Nanobody side chains against a bacterial ankyrin repeat protein

A lone tryptophan stands among the histidines and lysines of a site on our target, a bacterial ankyrin repeat domain-containing protein. The binder is a nanobody, with three loops, CDR1 to CDR3, on a supporting framework. All structures and binding effects here are computed estimates, untested by experiment.

Target sequence: MNRKQFLTAGITTTGFLVVSPTSAFANQIQDGAQLDKKVVAEFVGAGHGKVEKVKELLEEYPTLLNAAHDWKHGDFETALGAASHVGHLELAQYLIDKGAQANIFTAALFGRIDIIKPMLDLFPSALHAKGPHGFTLLHHAKKGGDTAKEVTEYLTSLGAKETKIALY

Starting nanobody: EVQLVESGGGVVQPGGSLRLSCAASGFTISDYYMYWYRQAAGIERELIASIFDDGGAFYVDSVKGRFTISRDNSENTMYLQMNSLRAEDTGLYYCAAENPDEGGGFKEYWGQGTLVTVSS

The predicted pose of the binder on its target:
């Protein structure tokens, strides 16, 4: 199915008379096509703060919302990840409102101590989780500013010091 | 060696103006996303303005209409023109740069900050 779907297309059918064209749009094999990697890269790059480009691309390609770009060697980032590590709270919120998949780094960015504490109680090693480019929970909490001060202090109390750690 | 050096901070009365500069070396600023962050006392840094590789700009609501981000590629320098300053604009101002195309080695570069004090 393509962006201009199909229309209709339903599919068809049948017997020796088959040929009605056409329904004809006879389910063109555009189903399963991967998003263009250059478009994904452009969208994730725009997630660092090009708000109007993000909106434009998302309108044209709604499935970019959670698409991840591999910058190299498994350094995956989504547009929400990009907005989050630069501290662009308004763009991060916009993407969340569109249904982007929030995660523990998002919770740190927005100062959600009520998520961070239980998560680290349950999974203590998440204190050292590697976000995009190796940015840590502490980095994200610091980018959240005053709203995330309690999370910053909590992570520090657990021994967090690094804002970025090597991915490879 | 990549360096960012902020300057232009100072003491100013409410309603006054300052222009901050961020001189870059070791990279070409037109290839990067460039940012201004502000850090008030007791608070972590917050993003306040961005300028992109195509010259587009973004501002948070608290500074929109009062601050203007710009750059001069020939001097490899980014600026923040701050007008109608308020007491809540007091803080340490940092510039930062990122190039998302670096992959793997994606880096966020920071200057040392320049202090702006708005006092009545």
């Amino acid at each position: 199915m393509n962006r201009k779907q199909f229309l209709t297309a339903g599919i068809t059918t049948t017997g020796f008379l088959v040929v009605s064209p056409t329904s004809a749009f006879a389910n063109q094999i555009q189903d399963g096509a991967q998003l263009d990697k250059k478009v994904v890269a452009e969208f994730v790059g725009a997630g660092h703060g090009k708000v109007e480009k993000v909106k434009e691309l998302l309108e044209e390609y709604p499935t970019l919302l959670n698409a991840a770009h591999d910058w190299k060697h498994g350094d995956f980032e989504t547009a929400l990840g990009a907005a989050s590590h630069v501290g662009h709270l308004e763009l991060a919120q916009y993407l969340i409102d569109k249904g982007a998949q929030a995660n523990i780094f998002t919770a740190a960015l927005f100062g959600r101590i009520d998520i961070i504490k239980p998560m680290l109680d349950l999974f203590p090693s998440a204190l050292h989780a590697k976000g995009p480019h190796g940015f840590t929970l502490l980095h994200h909490a610091k980018k959240g500013g005053d709203t995330a001060k309690e999370v910053t202090e909590y992570l520090t109390s657990l021994g967090a010091k690094e804002t970025k750690i090597a991915l490879y | 060696e990549v360096q960012l050096v902020e300057s232009g901070g100072g003491v100013v009365q409410p309603g006054g103006s300052l222009r901050l500069s961020c001189a870059a070396s070791g990279f070409t600023i037109s290839d990067y996303y460039m940012y201004w962050y502000r850090q008030a006392a007791g608070i972590e840094r917050e993003l306040i303005a961005s300028i992109f590789d195509d010259g587009g700009a973004f501002y948070v609501d608290s500074v929109k209409g009062r601050f203007t981000i710009s750059r001069d590629n020939s001097e490899n320098t980014m600026y923040l023109q701050m007008n109608s300053l308020r007491a809540e604009d007091t803080g340490l101002y940092y510039c930062a740069a990122e190039n998302p195309d670096e992959g793997g080695g994606f880096k966020e570069y920071w200057g040392q900050g320049t202090l702006v004090t708005v006092s009545s």

Numbering is sequential along each chain. Each variant makes swaps in the working design, the best nanobody so far, and is compared with it.

Problem: Glu102 in CDR3 grazes target Lys72. Does Glu102Ser make a weaker predicted binder?

Solution: Yes, a weaker one, so the starting design stays. No reliable pose emerges to explain why, though losing a negative charge near the lysine may matter in this version of the loop.

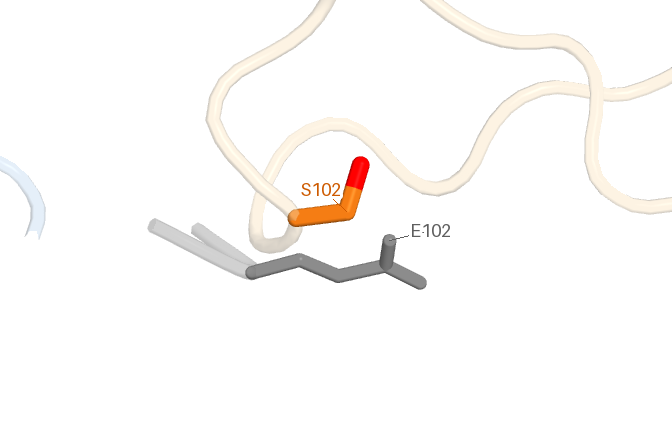
Glu102Ser, with the old side chain gray and the new one orange; target residues, blue in close-ups, are too distant to appear here. The close-ups each come from a single predicted structure, whose polar contacts are dashed; the discussion ignores those that don't recur across predictions.

Problem: Tyr33 in CDR1 hydrogen-bonds to the target's Gly45 backbone and rests on its His48 and Lys50. Phe52 in CDR2 lies against target Gly49 and Lys50, and Lys107 in CDR3 brushes target Lys164. Should Tyr33Phe, Phe52Gln and Lys107Leu together count as a predicted gain of binding?

Solution: No, the variant is predicted to lose binding and is set aside. Its pose is uncertain. Removing the tyrosine hydroxyl could cost a hydrogen bond, but no single swap can be blamed.

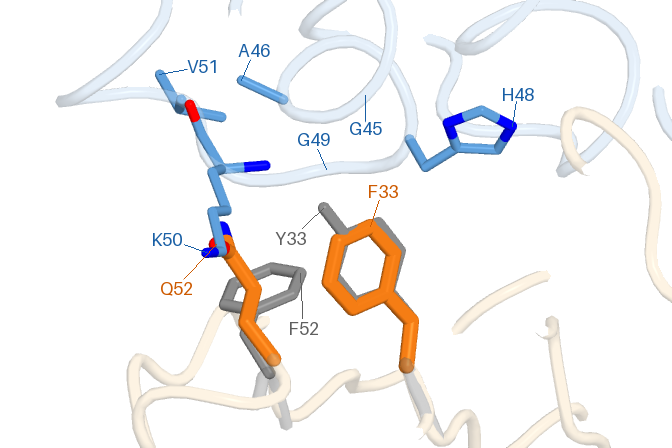
Tyr33Phe and Phe52Gln laid onto the earlier pose, near target Gly45, His48, Gly49 and Lys50.

Problem: Gly56 in CDR2 has no lasting target contact, and Asp101 in CDR3 skims target Trp71. Can we make Gly56Ser and Asp101Gly without losing predicted binding?

Solution: Yes, binding is expected to improve greatly, and this becomes the working design. Ser56 lightly touches target Lys50, and Gly101 target Trp71 and Lys72. Binder Phe52 gains contact with target His48, while binder Phe106 trades its backbone hydrogen bond to target Lys164 for packing. Binder Ile43 leaves target Asp146, and binder Glu108 loses its salt bridge to target Lys143. These contacts do not explain so large a gain; perhaps glycine relaxes CDR3, or serine steadies CDR2.

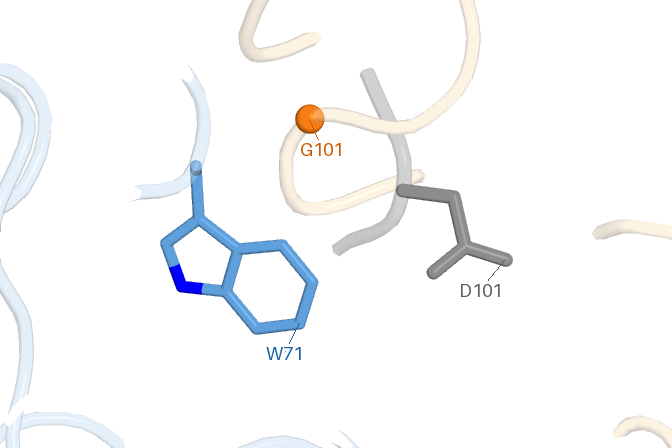
Asp101Gly beside target Trp71.

Problem: Gly103 in CDR3 just reaches target Lys72. What happens to predicted affinity with Gly103Ala?

Solution: It holds about steady, and the working design stays. Alanine keeps the same faint contact, suggesting room for a methyl group but little for it to do.

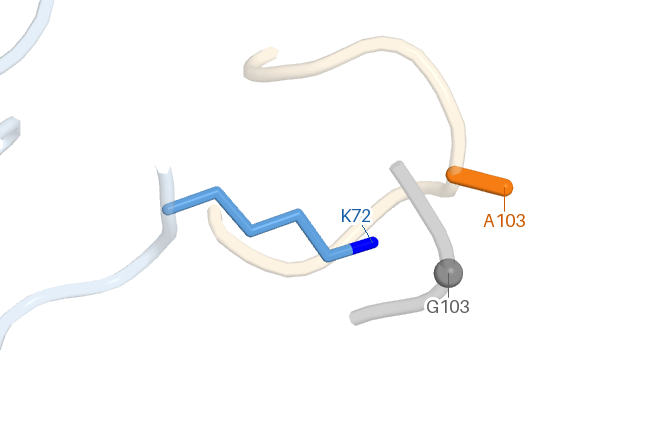
Gly103Ala beside target Lys72.

Problem: Binder Phe52 covers target His48, Gly49 and Lys50. In CDR3, Pro100 presses on target His48 and Trp71, and Glu102 grazes target Trp71 and Lys72. Do Phe52Glu, Pro100Phe and Glu102Ser weaken modelled binding?

Solution: Yes, greatly, and the variant is dropped. It has no dependable pose. Replacing compact, rigid proline with a bulky ring might disturb the loop, but the other swaps could contribute.

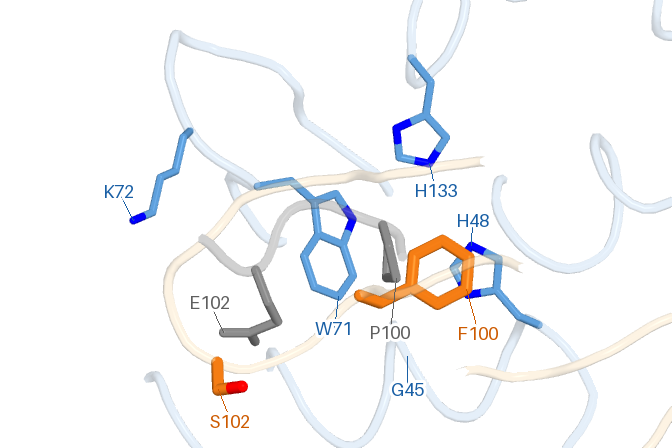
Pro100Phe and Glu102Ser near target His48, Trp71 and Lys72.

Problem: Binder Gly103 still sits at the fringe of target Lys72. Is Gly103Asp a predicted gain of binding?

Solution: No, the computed effect is roughly neutral, so glycine stays. Aspartate only brushes the lysine and forms no salt bridge. Like alanine, it seems too peripheral to matter much.

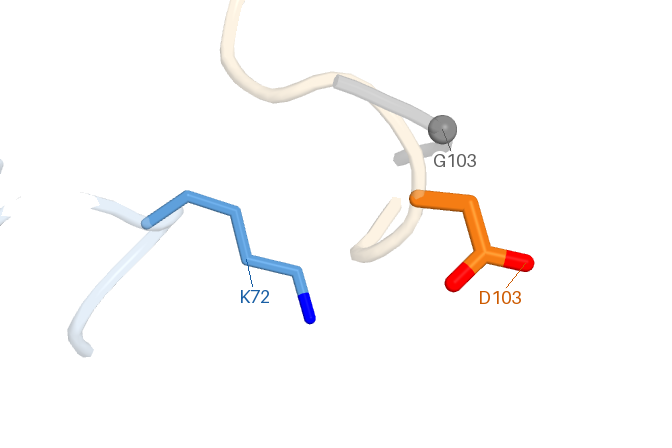
Gly103Asp beside target Lys72.

Problem: CDR3 residues Glu102, Gly103 and Gly104 all skim target Lys72, and Glu102 also skims target Trp71. Can we combine Glu102Ser, Gly103Ala and Gly104Asp without sacrificing predicted binding?

Solution: Yes, binding is expected to improve, and all three swaps enter the working design. The backbones of binder Gly101 and Ser102 now hydrogen-bond to target Lys72. Ala103 grazes that lysine, and Asp104 grazes target Tyr168. The loop probably presents its backbone better. Glu102Ser alone hurt the starting design, so its effect appears to depend on its neighbours.

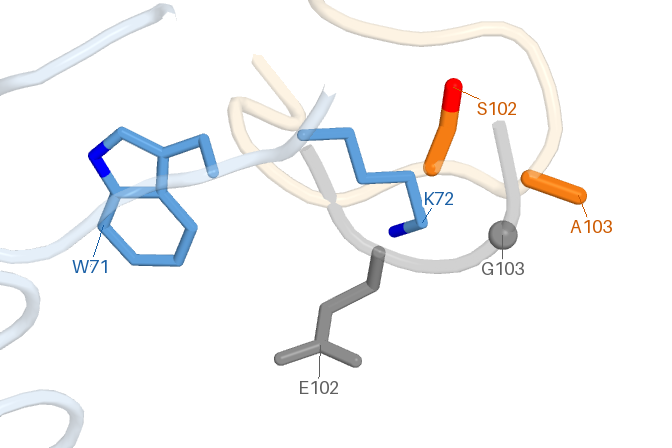
Glu102Ser and Gly103Ala beside target Trp71 and Lys72.

Problem: Glu98 in CDR3 lightly touches target His48, His85, Val86 and Phe135. How does predicted affinity respond to Glu98Ser?

Solution: It falls sharply, so glutamate stays. Serine makes no lasting target contact. Binder Tyr33 and Leu47 gain contacts with target Gly45 and Gly87, respectively, but CDR3 loses its backbone bonds to target Lys72 and its packing on target Lys164. The longer, charged glutamate may hold the loop in position.

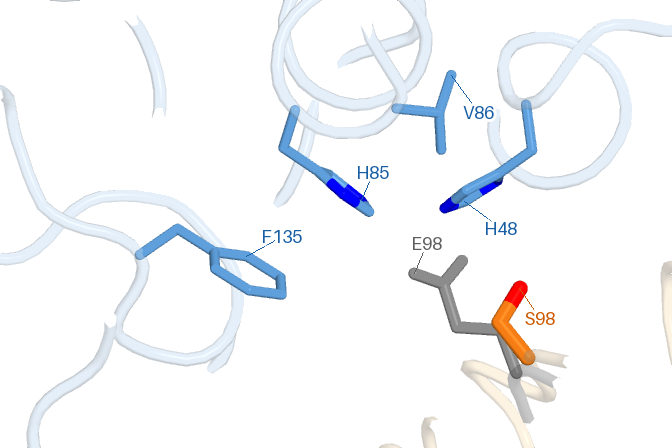
Glu98Ser among target His48, His85, Val86 and Phe135.

Problem: Tyr35 in CDR1 rests against target Val86. Does Tyr35Leu give a weaker binder in the model?

Solution: Yes, a much weaker one, and it is discarded. Leucine has no steady hold on the target, and binder Gly101 loses its bond to target Lys72. Hydrophobic character apparently cannot replace the reach of the tyrosine.

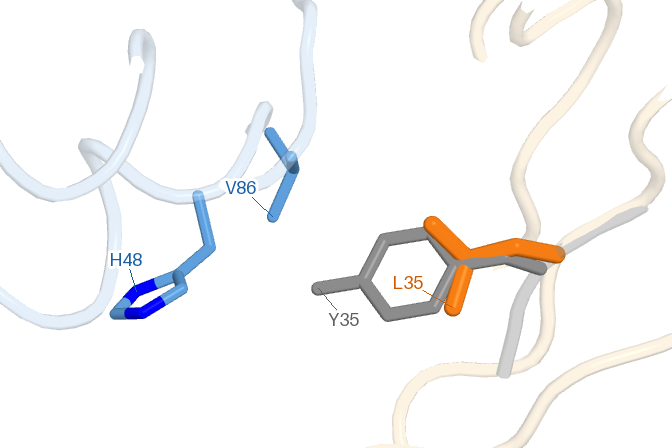
Tyr35Leu near target His48 and Val86.

Problem: Binder Tyr35 therefore remains against target Val86. Should Tyr35Val be considered a predicted gain of binding?

Solution: No, it brings a large predicted loss, and tyrosine stays. Valine has no persistent contact, and the nanobody shifts. Binder Tyr33, Leu47 and Phe52 find new partners, but Tyr33 leaves target His48, framework Tyr37 loses its bond to target Val86, and framework Glu44 leaves target Lys142. As with leucine, the shorter side chain probably fails to span the gap.

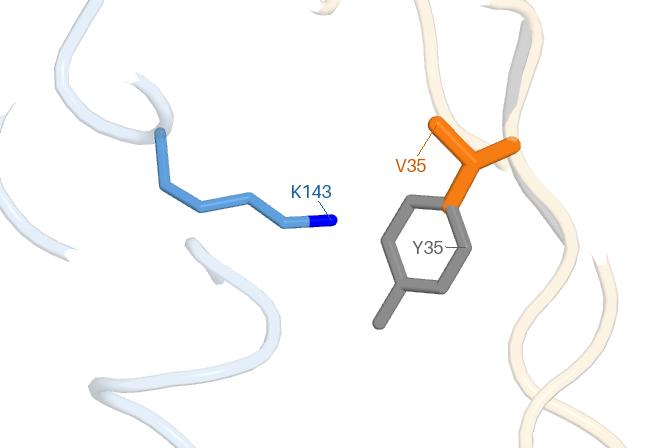
Tyr35Val with target Lys143, the old binder laid onto the new pose.

Problem: Gly105 in CDR3 brushes target Tyr168. Can we introduce Gly105Ala and expect to keep binding?

Solution: No, predicted binding drops steeply, so glycine stays. Alanine nestles against target His133 and Tyr168, and its backbone bonds to target Lys164. Further contacts form elsewhere, although binder Phe106 stops packing on that lysine. The contacts do not explain the loss; the loop may need a backbone shape that glycine adopts most easily.

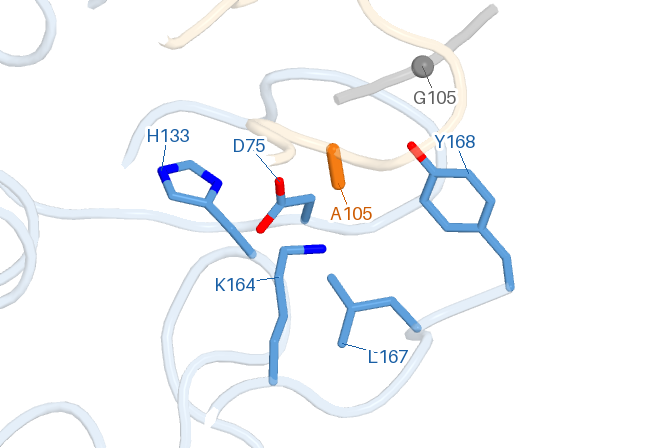
Gly105Ala near target His133, Lys164 and Tyr168, the old binder laid onto the new pose.

Problem: In CDR2, Phe52 covers target His48, Gly49 and Lys50, and Phe58 leans on target His88. Binder Pro100 meets target Trp71. What do Phe52Asp, Phe58His and Pro100Val do to computed affinity?

Solution: It falls a long way, and none is kept. No trustworthy pose is available. Disturbing separate packing sites at once may be the cause, but their shares cannot be separated.

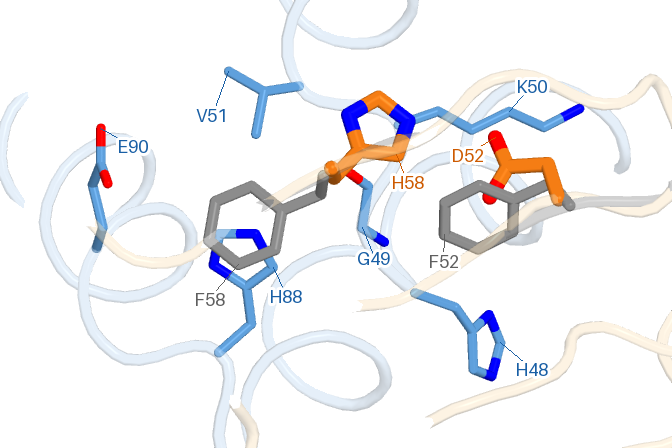
Phe58His and Phe52Asp laid onto the earlier pose, near target Gly49, Lys50, His88 and Glu90.

Problem: Binder Tyr33 rests on target His48, while binder Asp104 and Gly105 skim target Tyr168. Do Tyr33Trp, Asp104Gln and Gly105Val weaken predicted binding?

Solution: Yes, severely, and the working design stands. Trp33 lies against target Gly45 and His48, Gln104 grazes target Trp71 and Lys72, and Val105 presses on target Tyr168. CDR3 loses its backbone bonds to target Lys72 and its packing on target Lys164. Given the alanine result, replacing Gly105 is a plausible cause, though it is not isolated here.

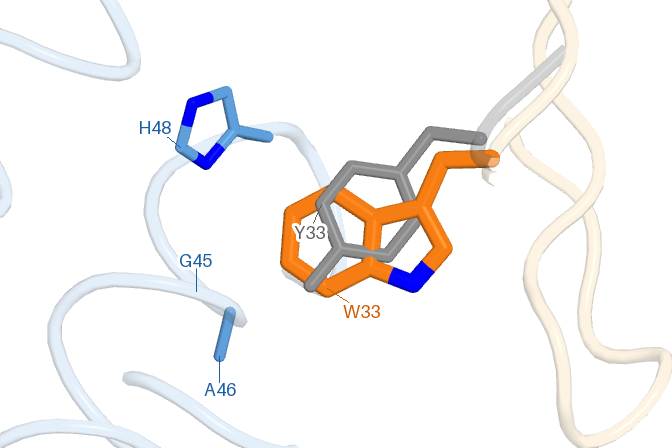
Tyr33Trp beside target Gly45, Ala46 and His48.

Problem: Binder Phe52 lies over target His48, Gly49 and Lys50, and Phe106 in CDR3 sits among target His85, His133, Phe135 and Lys164. Do Phe52Ala and Phe106Asp amount to a predicted gain of binding?

Solution: No, modelled binding suffers greatly, and the pair is dropped. The pose is unresolved. A small, charged aspartate probably suits that largely aromatic patch poorly, although the alanine may also contribute.

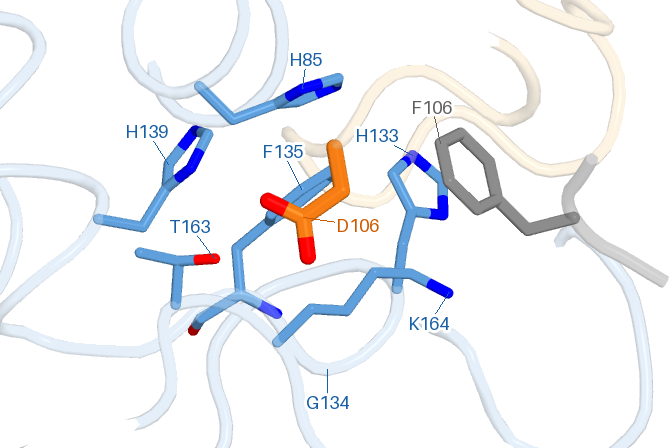
Phe106Asp laid onto the earlier pose, among target His85, His133, Phe135 and Lys164.

Problem: Binder Phe52 still contacts target His48, Gly49 and Lys50. Can we make Phe52Asn without giving up predicted binding?

Solution: Yes, binding is expected to improve, and the swap is kept. Asparagine stays against target Gly49 and Lys50 and hydrogen-bonds to the Gly49 backbone. Binder Tyr33 settles against both and bonds to the backbone of target Gly45. These gains seem to outweigh losing the salt bridge from binder Asp54 to target Lys50 and the bond from binder Gly101 to target Lys72. A short amide probably suits this exposed backbone. Glutamine, glutamate, aspartate and alanine were tried here only alongside other swaps, so their own effects remain unknown.

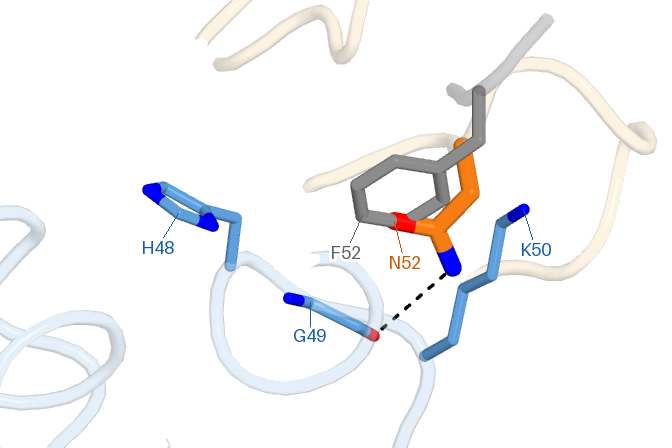
Phe52Asn beside target His48, Gly49 and Lys50.

The best design overall carries Phe52Asn, Gly56Ser, Asp101Gly, Glu102Ser, Gly103Ala and Gly104Asp. Its interface is confidently modelled, and it is predicted to bind far better than the start.

Final sequence: EVQLVESGGGVVQPGGSLRLSCAASGFTISDYYMYWYRQAAGIERELIASINDDGSAFYVDSVKGRFTISRDNSENTMYLQMNSLRAEDTGLYYCAAENPGSADGFKEYWGQGTLVTVSS

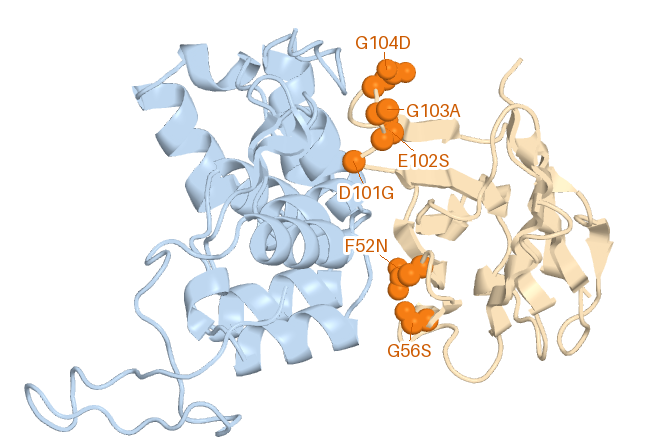
The whole final complex, with the target pale blue, the binder pale orange and side chains that differ from the start as orange spheres.

Against this target, the predictions favor an interface carried by aromatic side chains and hydrogen bonds to the target's backbone. Binder Tyr33, Tyr35 and Tyr37 bond to the backbone of target Gly45, His48 and Val86, respectively, and the small amide of binder Asn52 does the same at target Gly49. Binder Phe58 covers target His88, binder Pro100 meets target Trp71, and binder Phe106 occupies the patch around target Phe135. Acidic binder residues Asp53 and Glu108 pair with target Lys50 and Lys164. Of these positions, only 35 and 52 were varied alone.

In CDR3, the predictions favor glutamate at 98, glycine at 105, and small residues at 101 and 102 in a loop that offers its backbone to target Lys72. They argue against shortening Tyr35 or Glu98, and against adding a side chain at 105, even one that makes new contacts.